Designing a nanobody against a bacterial DUF433 protein

The nanobody in this study covers a surface of helices and loops on a bacterial DUF433 domain-containing protein. One loop presents a histidine, a lysine and exposed backbone. The rest of the site mixes tyrosines, methionines and other nonpolar side chains with charged groups, most of them acidic.

Target sequence: MENINLKTLIERITLNADVCHGKPTIRNMRYPVDMILDLLASGMSFDEIKEDYPSIEDADILACLAFASRLTQVKTIQRLVV

Starting nanobody: DVQLVESGGGLVNPGGSLRLSCAASGRISSHDYTGWFRQAPGKEREFVVAIKGDVIINDAVSLEGRFTISRDNAKNTVYLQINSLRPEDTAVYYCASFWLGPFEPKPEPSDVIYWGQGTLVTVSS

The two are predicted to dock like this:
């Protein structure tokens, strides 16, 4: 992963109300971003995740990390309570 | 790619019991739940119960403890024991596999990765 393009990576993350009740997911699959982040936080490697979920690619896992990185940069403290 | 195949549905009298089986044709991650949804005529699919390792989640309010889930890892099979059957339990029962986050109390149908074909349970009067 030498020249990571965050814009291209983040495009792998989809928001579809009919998939995982509207959570961010990988390429409209039933694999939400929070799932991938939780698996990584539990100590799983990329290879272990792909063994469990063969349709997931390295770029998908990196996309979840890029998406999370963007979220941590949000400075709005109000929930934008709609 | 995983296939889930349900069996054990049928016609039963009120107060009776049934045991449903869900055999998986492939590997399901140890991080995923396997369990059951049901769909009564004219209604949407609703969550019943699921298991991941030793962890069980269920809709206790709607089930009143009449549904017991178990797993046989050697057979790659999940079972649903349904006791004290009522006419309201008449539905197609679907086996399902899904991941659920730690702050989500139950899954929705749109979370499901693999669905079975369904097995019909009819509770007569």
């Amino acid at each position: 992963m030498e020249n990571i393009n965050l814009k291209t990576l983040i495009e792998r993350i989809t928001l579809n109300a009919d998939v995982c009740h509207g959570k961010p997911t990988i390429r409209n699959m039933r694999y939400p971003v929070d799932m991938i982040l939780d698996l990584l936080a539990s100590g799983m490697s990329f290879d272990e995740i792909k063994e469990d979920y063969p349709s997931i690619e390295d770029a998908d896992i990196l996309a979840c990390l890029a998406f999370a990185s963007r979220l941590t940069q949000v400075k709005t403290i109000q929930r934008l309570v709609v | 790619d995983v296939q889930l195949v349900e069996s054990g549905g049928g016609l039963v009298n009120p107060g009776g019991s049934l045991r449903l089986s869900c055999a998986a044709s492939g590997r399901i991650s140890s991080h995923d739940y396997t369990g059951w949804f049901r769909q009564a005529p004219g209604k949407e699919r609703e969550f019943v119960v699921a298991i991941k390792g030793d962890v069980i989640i269920n809709d206790a309010v709607s089930l009143e403890g009449r549904f017991t889930i178990s797993r046989d890892n050697a057979k790659n099979t999940v079972y649903l024991q349904i006791n004290s059957l009522r006419p309201e339990d008449t539905a197609v029962y679907y086996c399902a596999s899904f991941w659920l986050g730690p702050f989500e109390p139950k899954p929705e149908p749109s979370d499901v990765i693999y669905w079975g074909q369904g097995t019909l349970v009819t509770v007569s009067s």

All structures and outcomes here come from computer prediction, and none has been measured in the lab. Each design makes one or more replacements in the baseline, meaning the best nanobody so far. Residues are numbered sequentially along each chain, not by an antibody scheme. The binder's starting contacts come from two of its loops, CDR1 and CDR3.

1. Does I113V leave the binder's predicted affinity intact? Result: it actually increases. In CDR3, isoleucine rests against target R30 and Y31, while the smaller valine touches only Y31. A hydrogen bond from the backbone of binder S110 to target R30 also disappears. Lost contacts do not readily explain a gain, though the loop may settle more comfortably. I113V joins the baseline.

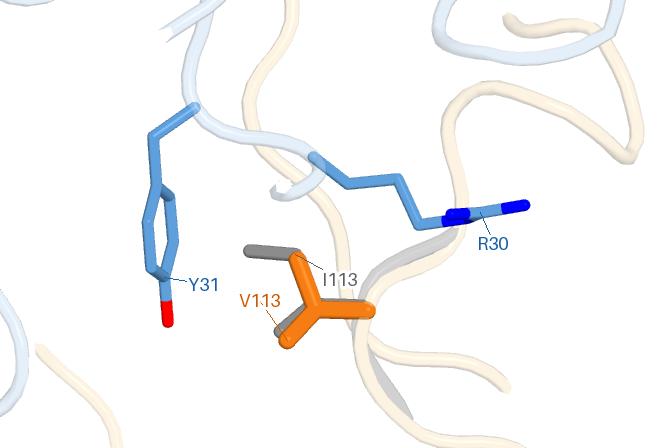
I113V beside target R30 and Y31, with the old side chain gray, the new one orange and target residues blue. Here and below, any dashes link polar atoms that lie close in one sampled model; some don't hold up in repeat predictions, and the text doesn't count them.

2. Does the D111K variant outperform the baseline at binding? Result: no, it is predicted to underperform badly. The CDR3 aspartate hydrogen-bonds to target H21, and with lysine the binder has no reliable placement. Reversing the charge and lengthening the side chain probably spoil that pairing. D111 stays.

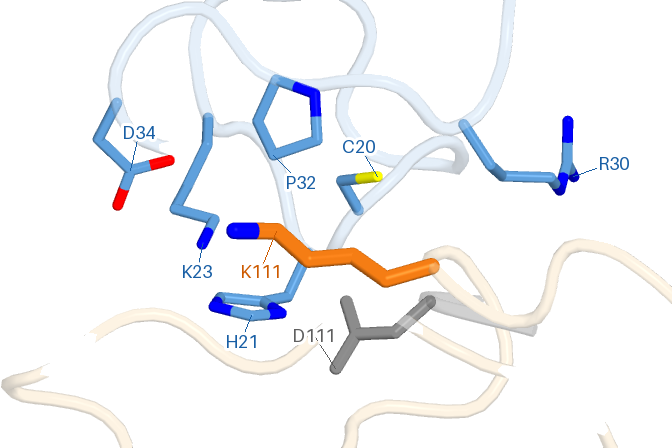
D111K laid onto the earlier design's pose, near target H21, K23, R30 and D34.

3. Is S29R a gain-of-affinity replacement? Result: no, it sharply reduces predicted affinity. The CDR1 serine nestles against target D52 and Y53 and hydrogen-bonds to both. Arginine instead bonds to the backbone of target R30 and lies against Y31, M35 and Y53. Binder S110 and V112 gain backbone bonds to target R30, but binder H31 loses target M44 and binder D32 loses target Y53. The long side chain seems to disrupt CDR1's fit, and serine is kept.

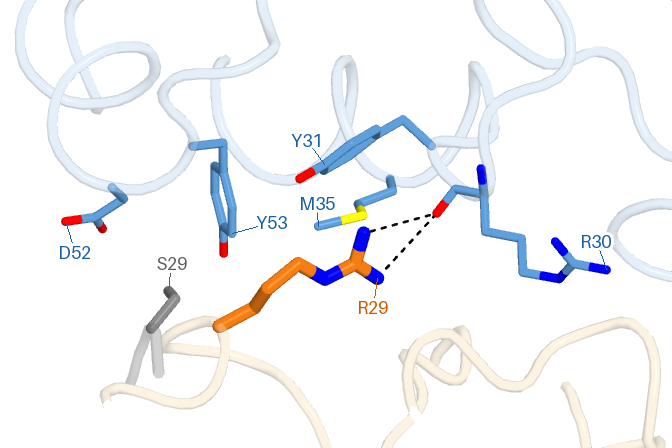
S29R with target R30, Y31, M35, D52 and Y53.

4. What happens to binding if W99Y is introduced? Result: predicted binding decreases steeply. The CDR3 tryptophan spreads across target P32, D34, M35 and D38. Tyrosine keeps the packing against M35 and adds a hydrogen bond to D38, which apparently cannot make up for the broad double ring. W99 remains.

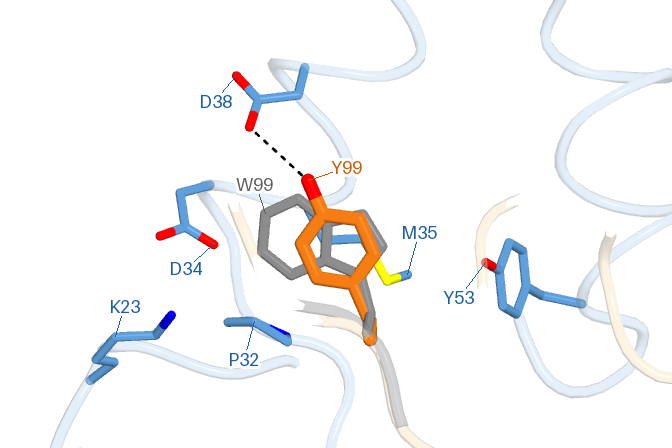
W99Y among target P32, D34, M35 and D38.

5. What is the predicted effect of V113P on binding? Result: neutral. Proline keeps valine's contact with target Y31 and also reaches R30. Either compact, nonpolar residue seems to suit this spot, so touching R30 is unlikely in itself to explain isoleucine's poorer showing. The baseline keeps valine.

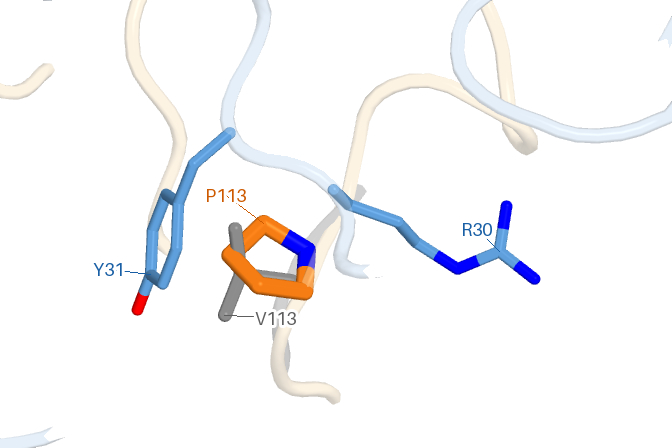
V113P next to target R30 and Y31.

6. Does the E104F variant bind more strongly or more poorly than the baseline? Result: far more poorly, according to the prediction. The CDR3 glutamate hydrogen-bonds to target H21 and forms a salt bridge with K23, despite lying near the like-charged D34. Phenylalanine can supply neither bond, and the modelled complex becomes uncertain. E104 is retained.

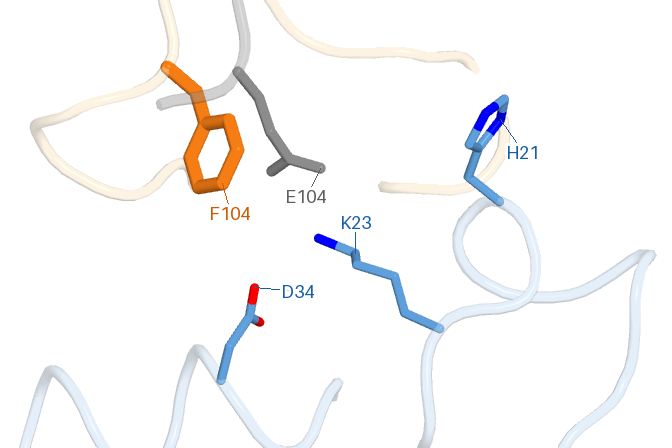
E104F with target H21, K23 and D34.

7. Do D32L and S110D together leave affinity intact? Result: no, predicted affinity drops a long way. In CDR1, D32 touches and hydrogen-bonds to target Y53. In CDR3, S110 sits against target V19 and bonds to the backbone of C20 and H21. The variant has no dependable pose. Leucine cannot make aspartate's side-chain bond, and aspartate may fit poorly against the target's backbone, but either replacement could be responsible. Neither is kept.

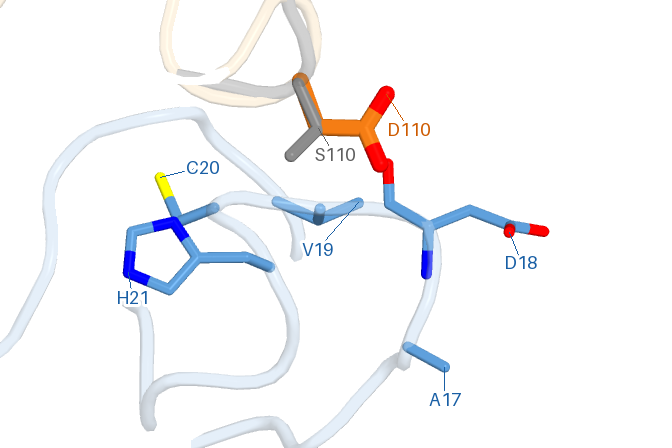
S110D laid onto the earlier design's pose, beside target V19, C20 and H21.

8. Does the V112I variant outperform the baseline? Result: no, its computed binding is much weaker. Both side chains only graze target R30 from CDR3, and the backbone bond from binder S110 to R30 returns. These contacts do not explain so large a loss. V112 stays.

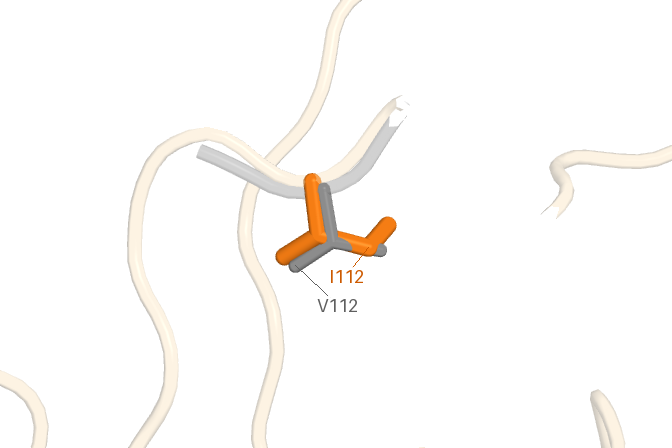
V112I, with no target residue close enough to be drawn.

9. Is E104L a gain-of-affinity replacement? Result: no, it greatly reduces modelled affinity. Leucine cannot reproduce glutamate's bonds to target H21 and K23, and no convincing pose emerges. With two differently shaped hydrophobic residues faring alike, loss of the carboxylate is the likely cause. The baseline is unchanged.

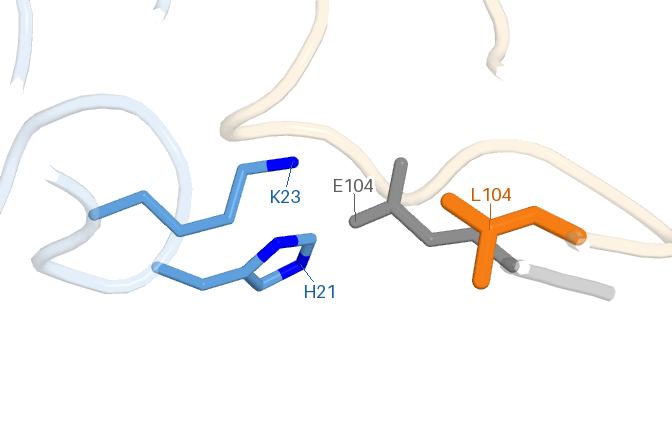
E104L near target H21 and K23.

10. What happens to binding if E108Y and Y114W are introduced together? Result: predicted binding increases. Both sit in CDR3. Tyrosine at 108 lies against target H21, as glutamate does, and its ring may offer the histidine a better surface. At 114, tyrosine only brushes target Y31 and tryptophan makes no lasting contact. This comparison cannot divide the credit, and both replacements enter the baseline.

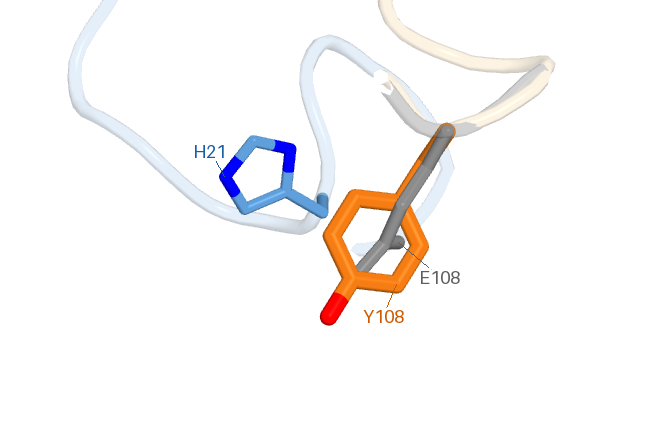
E108Y beside target H21.

11. How does P102N affect predicted binding? Result: neutral. The CDR3 proline makes only glancing contact with target D38, and asparagine finds no consistent partner. This position seems to contribute little to the interface. The baseline keeps proline.

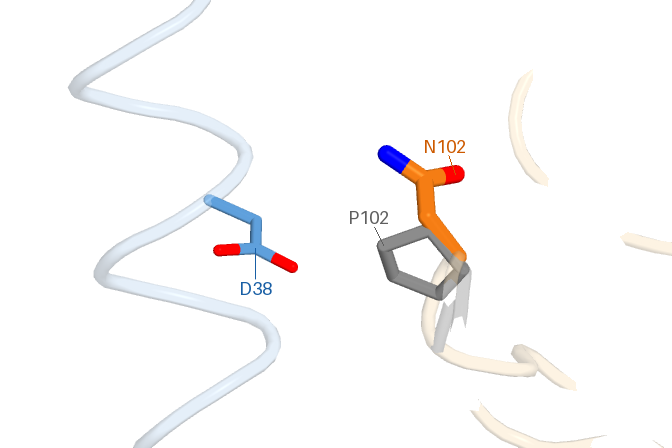
P102N near target D38.

12. Does the R27M variant bind more strongly or more poorly than the baseline? Result: neither, as predicted binding is comparable. The CDR1 arginine forms a salt bridge with target D52, whereas methionine has no stable contact. The bridge appears dispensable, perhaps because water competes for both charges. R27M is not carried forward.

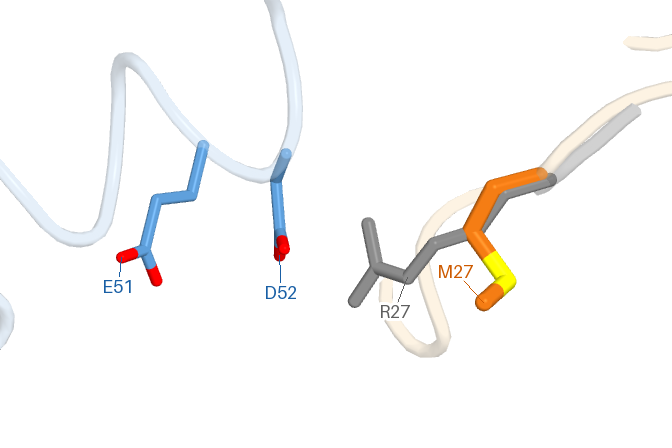
R27M with target E51 and D52.

13. Do S29R and V113T together leave affinity intact? Result: no, computed affinity falls sharply. Arginine touches target Y53 and bonds to the backbone of D52, but serine's hydrogen bond to Y53 is gone, as is the packing of binder D32 against that ring. Threonine keeps valine's contact with target Y31, and binder S110 regains its backbone bond to target R30. Design 3 makes arginine the likelier cause, although threonine is not tested alone. Both are dropped.

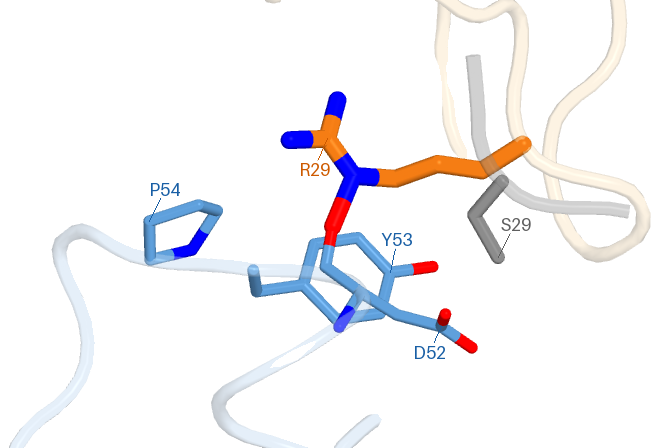
S29R beside target D52, Y53 and P54.

14. Does the D32N variant outperform the baseline at binding? Result: no, it is predicted to underperform. Aspartate and asparagine both touch target Y53 and hydrogen-bond to it, so the contacts alone give no reason. A charged carboxylate may simply accept a stronger bond from the tyrosine hydroxyl. D32 stays.

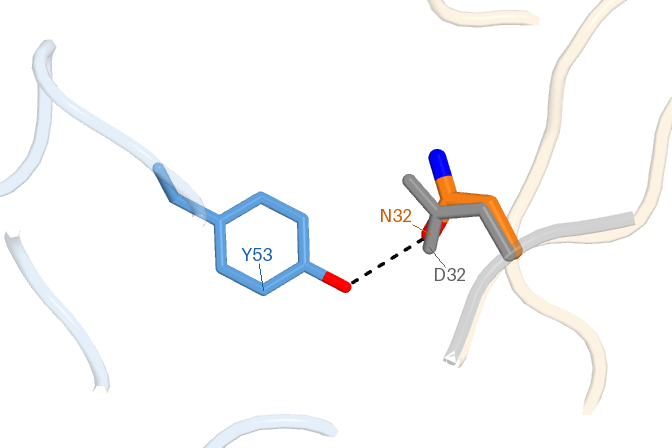
D32N next to target Y53.

15. Is Y108N a gain-of-affinity replacement? Result: no, it reduces predicted affinity. Tyrosine rests against target H21, which the shorter asparagine hardly reaches. Since binder W114 is present in both designs, this suggests that packing at 108 matters, though it leaves the contribution of W114 open. Y108 is kept.

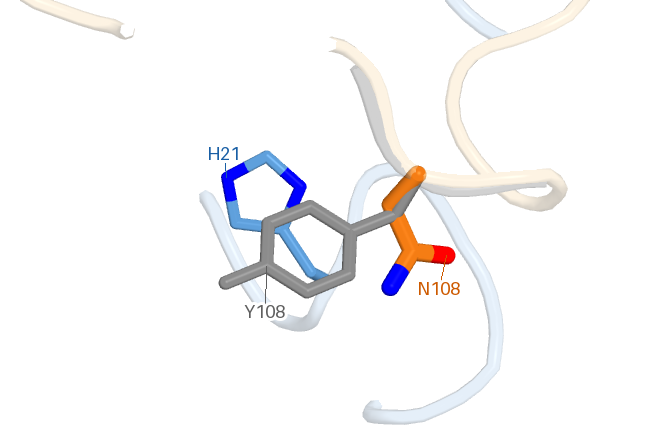
Y108N beside target H21.

16. What happens to binding if S110L is introduced? Result: predicted binding decreases greatly. Serine fits against target V19, pairs backbone to backbone with C20 and bonds to the backbone of H21. With leucine, the binder cannot be placed with confidence, probably because so close an approach leaves little room for bulk. S110 remains.

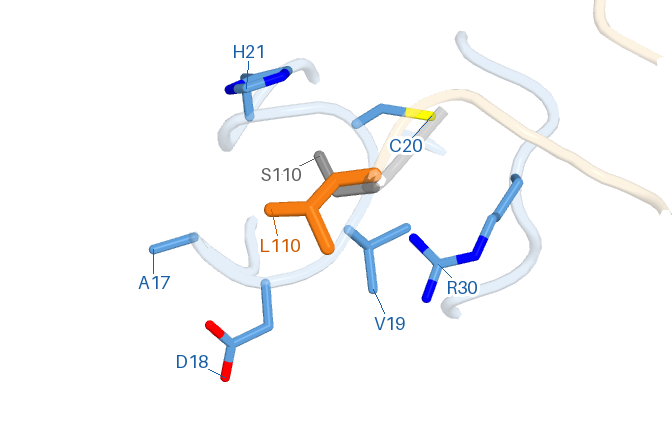
S110L among target V19, C20, H21 and R30.

The best nanobody overall is design 10, which carries I113V, E108Y and Y114W. It is predicted to bind far better than the starting sequence, and its interface is modelled with confidence.

Final nanobody: DVQLVESGGGLVNPGGSLRLSCAASGRISSHDYTGWFRQAPGKEREFVVAIKGDVIINDAVSLEGRFTISRDNAKNTVYLQINSLRPEDTAVYYCASFWLGPFEPKPYPSDVVWWGQGTLVTVSS

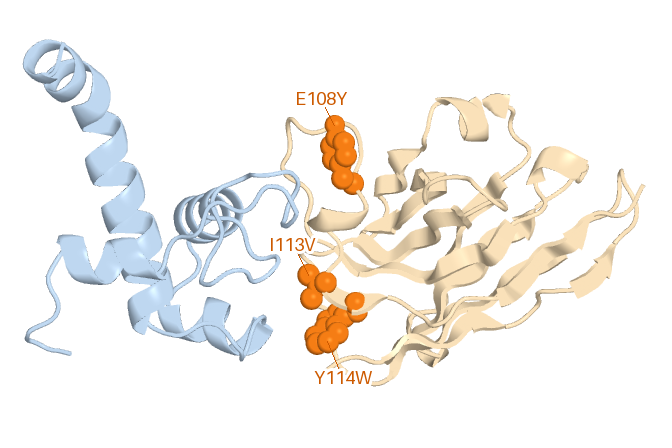
The final complex, with the target pale blue, the binder pale orange and the side chains changed by I113V, E108Y and Y114W as orange spheres.

So what does this target want from a binder? Around the target loop from V19 to K23, the predictions favor a closely fitted CDR3. That means acidic side chains at binder 104 and 111 to bond with target H21, the first also pairing with K23. It also means a small serine at binder 110 against the target's backbone, and a residue at 108 large enough to pack against H21, with tyrosine in the best design.

Elsewhere, the predictions favor a broad tryptophan at binder 99 over target P32, D34, M35 and D38, and a compact valine or proline at binder 113 against target Y31. In CDR1, serine at 29 and aspartate at 32 hold target Y53 through packing and hydrogen bonds. Binder positions 27 and 102 each tolerate the one replacement tried.

The changes to avoid, by these predictions, are hydrophobic residues at binder 104, lysine at 111, bulk at 29 or 110, a smaller ring at 99, asparagine at 32 or 108, and isoleucine at 112. Extra hydrogen bonds are no guarantee of progress either: the one from binder S110 to target R30 appears only in designs with weaker predicted binding, although it may not be the cause.